Interviewer: What chemical problem does this site on LexA, the SOS-response repressor and protease from Klebsiella, pose for a minibinder?

Designer: It mixes aromatic and aliphatic side chains with polar and charged ones. A binder has to cover the greasy parts while leaving the polar groups either a partner or access to water. Every structure and binding outcome here comes from computational prediction, not measurement.

Interviewer: The target sequence is: MMKLTLRQQEVLNLLIDYQRKHGFPPTTYELTGMLGCRSPNAAATHLKALERKGAITITRGVSRGISITPSVSRKELVVNLNSIVKVKLNEVSLSHLEKQHEENRIRYPGIFGEFVPLATDENGYSSMTLWRLMSDLGQLCYCGGEVPFELKLILEDE

The starting binder is: SRQRRLARLIRIARQKNRILTDEEAREFVELLRELGYSSDEIRHIASFAAGNPNNAELIERFIDQ

A model of the two together, with the target as the first chain:
């Protein structure tokens, strides 16, 4: 797909968001209102530009004939803090977990035993809740810092 | 011992990612109270030990009793 201008990306995002919310694409008339355009011709021009660049396909003669190219569609996943995530931790993250454990051992004597490293699967991934990931490691995610982990979310069935 | 029971409960919650039963959450709070920790200290311990929001919420309910 050819590179989109900022305006073209904005129009595409509106199409994606509308389809996510309603389960079908907007009509050109509806898009005209969403863009604040004075006529449907302005909206149609934007749609034609997106089609030329491969972001959408327009089916002639169909009132909701806008089809977003599958590689461009946003995926929206519903996750909650109980979701199990798989993470591959780097040395910085592993050191942070040990430090955090030791700080709690010092603060609350006799409560926490020896640090137990997270179990890993055959590919080096550990499982934990999203809540724990954010609570334990979220502070390592800051501007200019090394990325602390590789993350896979386990999708929940609806 | 109290410490051994606490270590087991923390392992269940934090390492095994299992939701505690009501009895286990009550035991967690009771053992910490017996060791002399205040409700605020128990909340702080639980925020690290709980492993998930369900355990944290459940423990909080027994702190407030």
């Amino acid at each position: 797909m050819m590179k989109l201008t900022l305006r073209q990306q904005e129009v595409l995002n509106l199409l994606i968001d509308y389809q996510r919310k309603h389960g079908f694409p907007p009509t050109t008339y509806e898009l005209t209102g969403m863009l604040g355009c004075r006529s449907p011709n302005a909206a149609a021009t934007h749609l034609k530009a997106l089609e030329r660049k491969g972001a959408i396909t327009i089916t002639r003669g169909v009132s909701r004939g806008i089809s977003i190219t599958p590689s461009v569609s946003r995926k929206e996943l519903v996750v909650n803090l109980n979701s199990i995530v798989k993470v591959k931790l780097n040395e910085v993250s592993l050191s942070h977990l040990e430090k955090q454990h030791e700080e709690n051992r010092i603060r609350y004597p006799g409560i926490f035993g020896e640090f137990v490293p997270l179990a890993t699967d055959e590919n080096g991934y550990s499982s934990m809740t999203l809540w724990r990931l954010m609570s334990d490691l979220g502070q390592l995610c800051y501007c200019g810092g090394e990325v602390p982990f590789e993350l896979k979310l386990i999708l929940e069935d609806e | 011992s109290r410490q051994r029971r606490l270590a087991r409960l923390i392992r269940i919650a934090r390492q095994k990612n299992r939701i505690l039963t009501d009895e286990e959450a009550r035991e967690f709070v009771e053992l910490l109270r017996e060791l002399g920790y205040s409700s605020d200290e128990i909340r702080h311990i639980a925020s690290f030990a709980a492993g998930n929001p369900n355990n944290a919420e459940l423990i909080e309910r027994f702190i407030d009793q």

Each variant is compared with the parent, the best design so far. What does L32W do in the binder's second helix?

Designer: L32 only grazes target I111. With tryptophan, predicted affinity decreases, so the parent stays. The indole lies against target Y108 and I111, but binder I10 loses I111 and binder R14 loses its salt bridge to target D136. The bulky ring may shift the binder, trading established contacts for new ones.

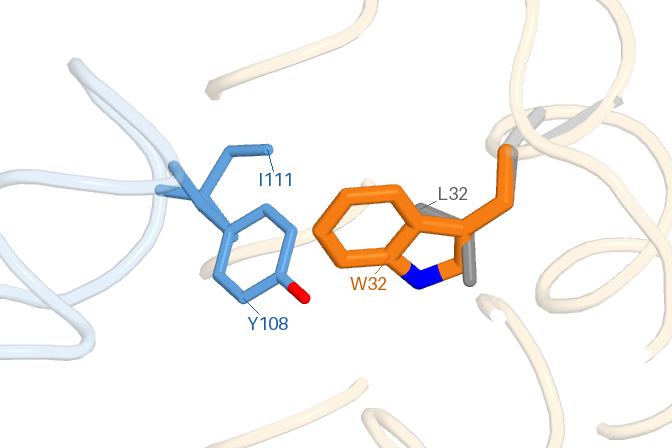
L32W beside target Y108 and I111, with the old binder laid onto the new pose, the old side chain gray, the new one orange and the target residues blue. Dashes in these pictures mark polar contacts in a single prediction; some don't hold up in repeat predictions, and the text doesn't count them.

Interviewer: What about L32V together with A56Q?

Designer: L32 skims target I111, and A56, in helix 4, skims target W131. Predicted binding is essentially unchanged, and neither change is kept. V32 settles against I111, while Q56 remains at the fringe of W131. Small gains and a loss elsewhere bring no evident net benefit.

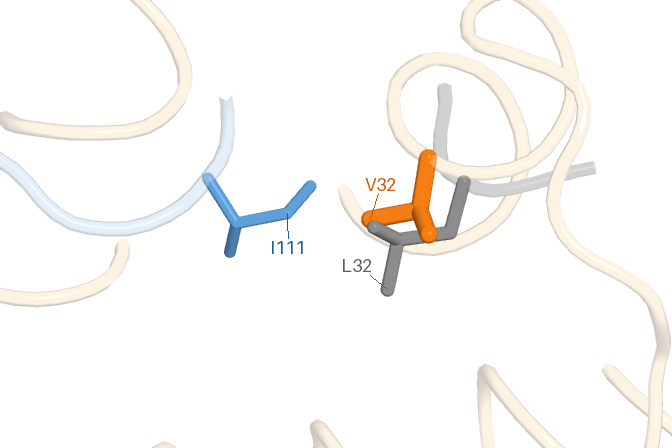
L32V beside target I111.

Interviewer: And F48Y, in helix 3?

Designer: F48 nestles among target Q100, H101, N104 and F112. Predicted affinity increases, and this variant becomes the parent. Tyrosine keeps those neighbors and adds a hydrogen bond to H101. The site is partly aromatic and partly polar, so a ring tipped with a hydroxyl probably satisfies both sides of it.

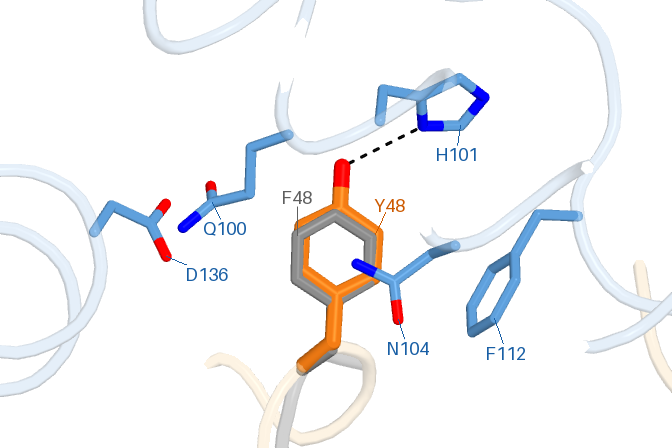
F48Y among target Q100, H101, N104 and F112.

Interviewer: How do Q15L and N52F fare?

Designer: Q15, in helix 1, rests on target V116, and the loop residue N52 brushes target N82, T129 and W131. Predicted binding is weaker, so both are dropped. L15 still meets V116, and F52 leans on T129. The contacts don't explain the decline.

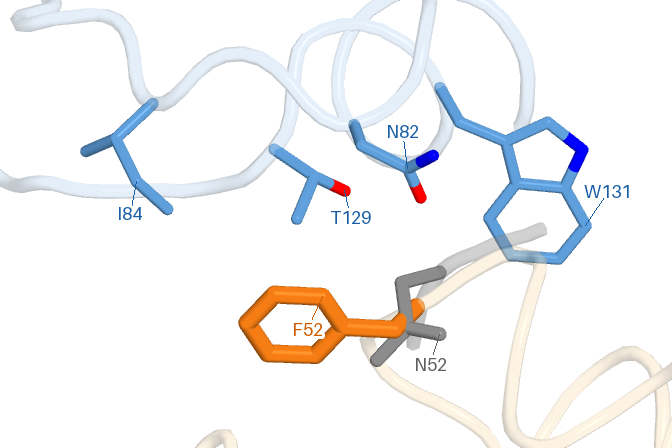
N52F near target N82, I84, T129 and W131.

Interviewer: What happens with Y48R and G51A?

Designer: Y48 holds the ring site and its bond to target H101, while G51, in a loop, makes a backbone hydrogen bond to target T129. Predicted affinity decreases sharply, and the parent stands. No reliable bound arrangement emerges. Losing the ring could be responsible, as could adding a methyl where the backbone approaches the target.

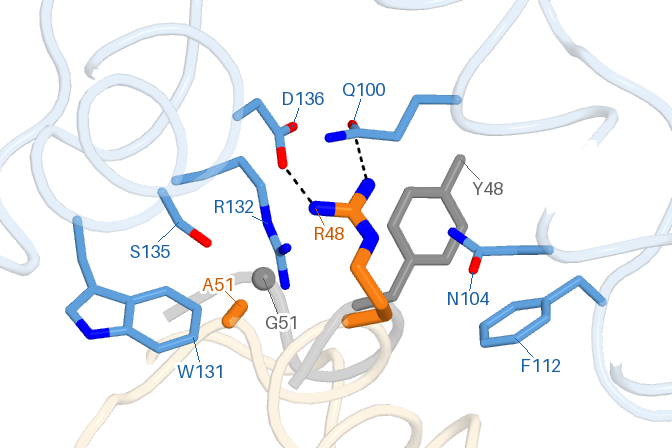
Y48R and G51A with target Q100, N104, F112, W131, R132 and D136.

Interviewer: And R14I with Y37K?

Designer: R14, in helix 1, forms a salt bridge with target D136 and lies along target R132, making a backbone hydrogen bond despite their like charges. Y37, in a loop, covers target Y108 and I111. The pair is predicted to diminish binding and is set aside. I14 hardly reaches R132, and K37 retains only I111. Either the lost polar links or the lost aromatic contact could account for it.

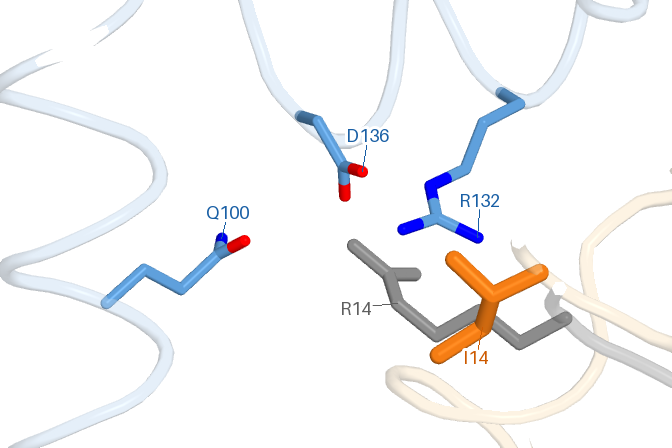
R14I near target Q100, R132 and D136.

Interviewer: What does R14K do alone?

Designer: It alters the same link to target R132 and D136. Predicted affinity holds about level, and the parent keeps arginine. Lysine reproduces the contacts, salt bridge included, which suggests that a long, positive side chain is enough here.

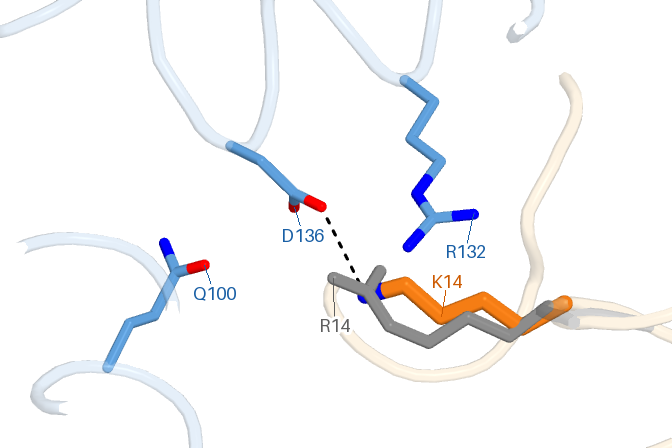
R14K near target Q100, R132 and D136.

Interviewer: And Y48R alone?

Designer: Y48 touches target Q100, H101, N104 and F112. Predicted binding is much weaker, so tyrosine stays. Of those neighbors, arginine keeps only F112. It pairs with target D136 but also approaches the positive target R132, and helix 1 loses contacts. A new salt bridge apparently cannot repay vacating the ring site, and the damage needs no help from G51A.

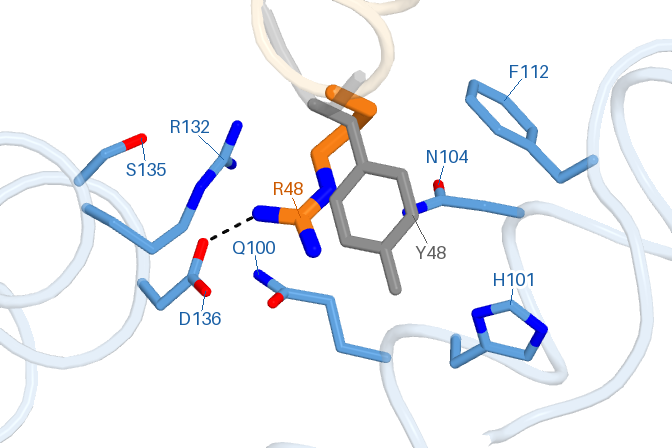
Y48R among target Q100, H101, N104, F112, R132 and D136.

Interviewer: What about N17S, in the loop after helix 1?

Designer: N17 makes glancing contact with target I84 and T129. Predicted binding is about the same, and the change is not adopted. Serine just brushes T129, so this position seems to contribute little.

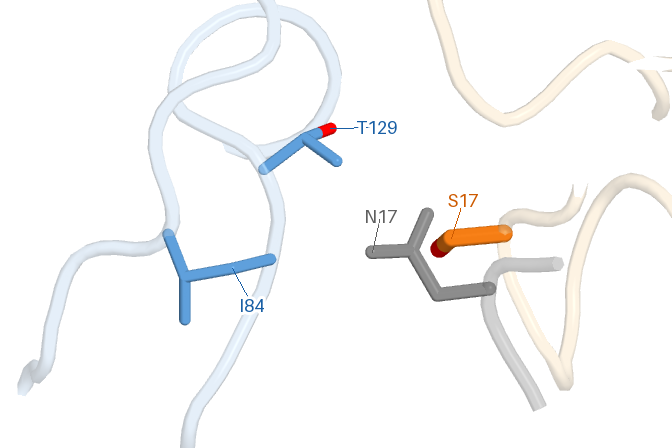
N17S near target I84 and T129.

Interviewer: How does L32Y do alongside G51N?

Designer: L32 sits at the edge of target I111, and G51 bonds through its backbone to target T129. Together they are predicted to diminish binding greatly, and both are discarded. The binder's placement is too uncertain to read contacts from. Crowding is plausible at either position: tryptophan at 32 is also unfavorable, and both variants lacking G51 lose a definite pose, though neither isolates the glycine.

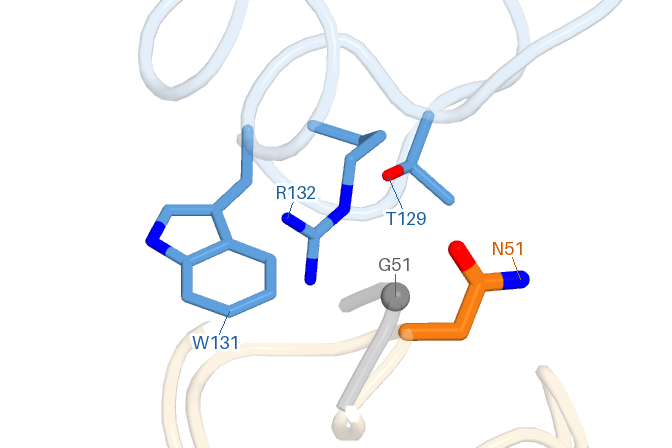
G51N near target T129, W131 and R132.

Interviewer: What does Y48H give?

Designer: Tyrosine spans from target F112 to Q100, N104 and its hydrogen-bond partner H101. With histidine, predicted affinity decreases steeply, and Y48 is retained. The smaller ring touches Q100 and F112 but misses H101 and N104, and binder I10 comes away from F112. New hydrogen bonds elsewhere don't compensate. Ring size and hydrophobic surface probably matter, beyond being aromatic.

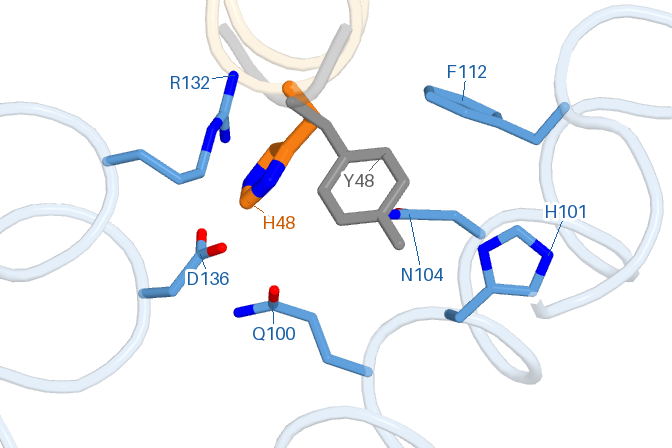
Y48H among target Q100, H101, N104 and F112.

Interviewer: And N17H with P53V?

Designer: N17 lightly meets target I84 and T129, while P53, in helix 4, sits against target L81, N82 and W131. Predicted affinity scarcely moves, leaving the parent in place. H17 reaches target I84 and E158, and V53 gives up L81 but adds a backbone hydrogen bond to N82. Binder R14 loses its salt bridge, so gains and losses may cancel.

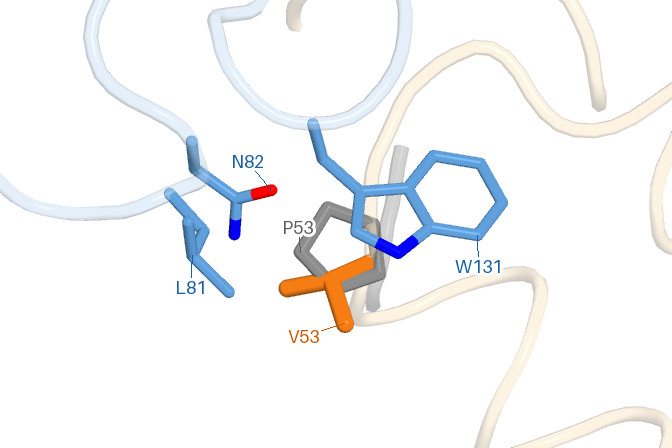
P53V beside target L81, N82 and W131.

Interviewer: What comes of Q3Y and L6I, in helix 1?

Designer: Q3 lies against target G110, and L6 only just reaches target I111. The pair is predicted to boost binding, and both enter the parent. Y3 covers G110 and I111, while I6 makes fuller contact with I111. A broad ring and a differently branched chain probably bury this hydrophobic loop better, although their shares can't be separated.

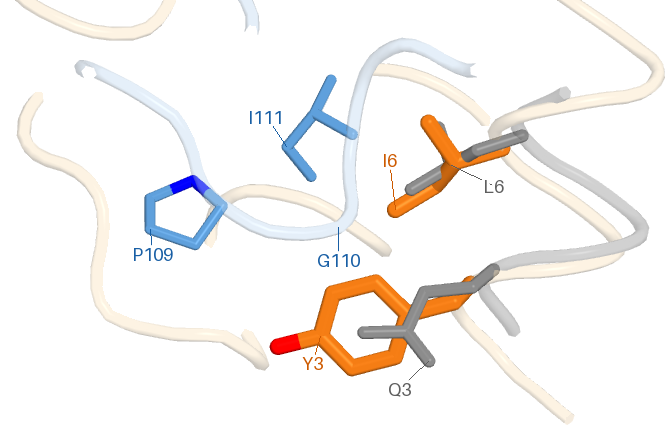
Q3Y and L6I beside target P109, G110 and I111.

Interviewer: How about R14F with P53I?

Designer: R14 links to target R132 and D136, and P53 to target L81, N82 and W131. Predicted binding is weaker, and neither is carried forward. F14 still rests on R132 but has no salt bridge or backbone bond. I53 keeps W131 and gains a backbone bond to N82, but loses L81. The missing charge is a reasonable suspect, though position 53 may contribute.

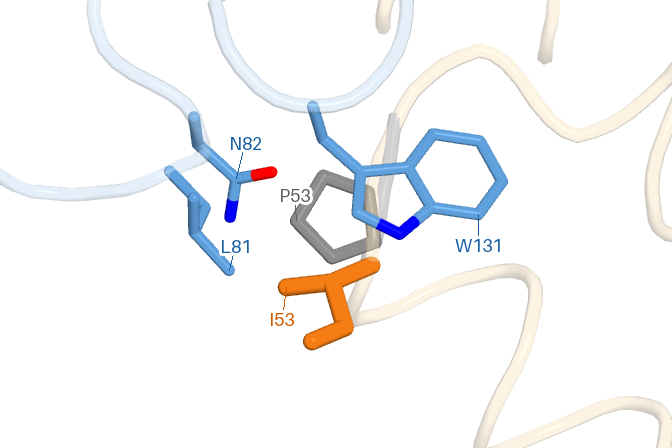
P53I beside target L81, N82 and W131.

Interviewer: And I6D with Y37K?

Designer: Both I6 and Y37 touch target I111, and Y37 also meets target Y108. Predicted affinity decreases by a wide margin, so the parent remains. There is no trustworthy pose to inspect. Charged groups are costly to strip of water, and putting them around a greasy patch likely spoils its burial. Y37K appears in two unfavorable variants, but never alone.

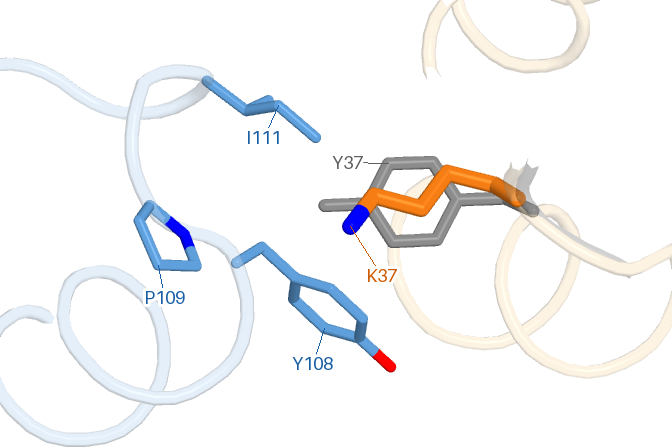
Y37K near target Y108, P109 and I111.

Interviewer: What do S47Q and P53L do?

Designer: S47, in helix 3, has only faint contact with target W131 and S135, and P53 adjoins target L81, N82 and W131. Predicted binding is stronger, making this the new parent. Q47 lies along W131 and hydrogen-bonds to S135, while L53 holds L81 and W131. Glutamine's longer reach may help, as may leucine keeping L81 where valine and isoleucine don't. Neither change can take sole credit.

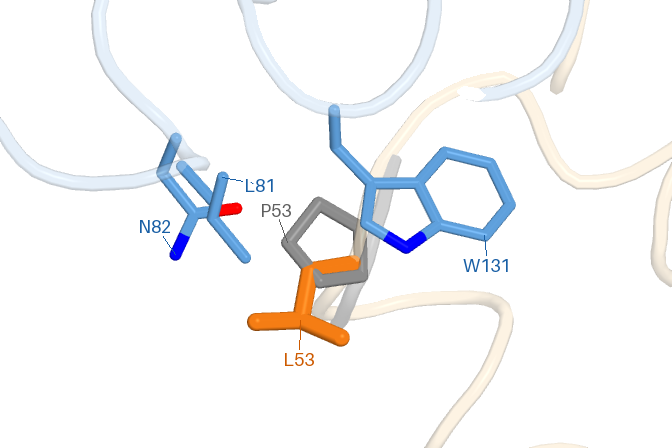
P53L beside target L81, N82 and W131.

Interviewer: What about Y37I and Y48T?

Designer: Y37 covers target Y108 and I111, and Y48 fills the space among target Q100, H101, N104 and F112. Predicted affinity decreases, and both tyrosines stay. I37 keeps just I111. T48 keeps F112 and adds a backbone bond to target R132, while binder R14 loses its hold on R132. The shorter side chains seem unable to span what the rings cover.

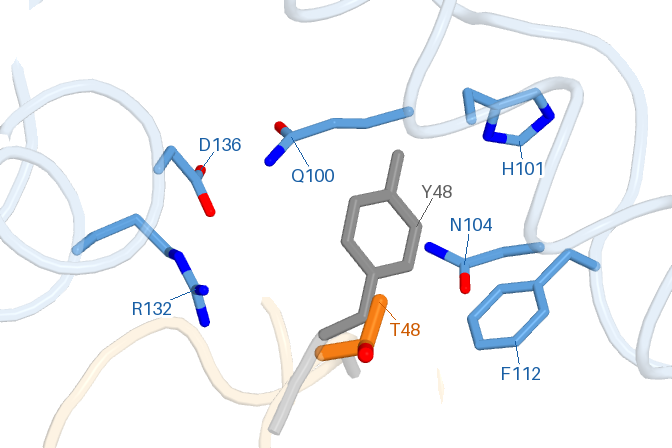
Y48T among target Q100, H101, N104, F112 and R132.

Interviewer: And R14N with L53W?

Designer: R14 engages target R132 and D136, and L53 rests on target L81 and W131. This variant is predicted to diminish binding and is not kept. N14 has no persistent target contact, and binder I10 and Q15 lose target I111 and V116, respectively. W53 keeps leucine's neighbors and adds a backbone bond to target N82. That points toward a loosened helix 1, without clearing the tryptophan.

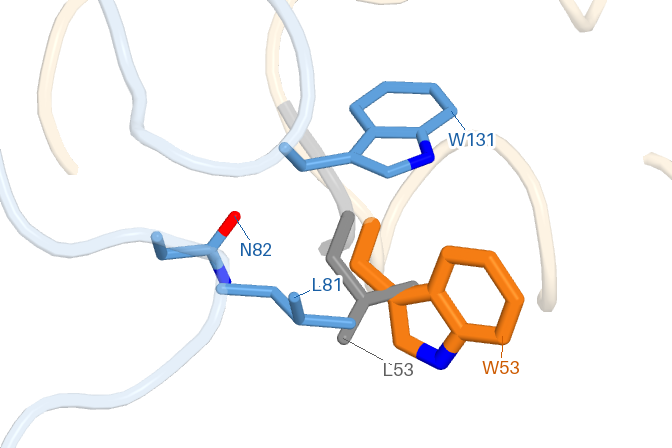
L53W beside target L81, N82 and W131.

Interviewer: Which design comes out best overall?

Designer: The one carrying Q3Y, L6I, S47Q, F48Y and P53L. Its predicted binding is much stronger than the starting binder's, and its interface is modelled with confidence.

Its sequence is: SRYRRIARLIRIARQKNRILTDEEAREFVELLRELGYSSDEIRHIAQYAAGNLNNAELIERFIDQ

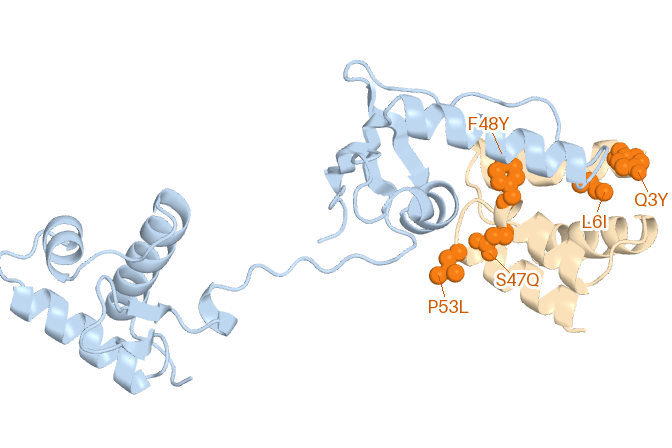
The whole final complex, with the target pale blue, the binder pale orange and the side chains that differ from the start as orange spheres.

Interviewer: So what does this target want from a binder?

Designer: Most clearly, the predictions favor a six-membered aromatic ring at binder position 48, preferably tyrosine, which touches target F112 and bonds to target H101. They also favor hydrophobic cover over target Y108, G110, I111 and F112, supplied by binder Y3, I6, I10, Y37 and I45, with binder H44 hydrogen-bonding to Y108.

At binder position 14 they favor a long, positive side chain facing target D136, with arginine and lysine about equal. Every neutral replacement fares worse, though each comes with another change. Around target W131, the favored combination is glutamine at 47, reaching target S135, and leucine at 53, reaching target L81. Keeping glycine at 51 for its backbone bond to target T129 looks prudent.

The predictions argue against arginine or histidine at binder position 48 and tryptophan at 32. Less certainly, because the evidence comes from paired changes, they disfavor threonine at 48 and charges at 6 and 37, beside the target's hydrophobic loop.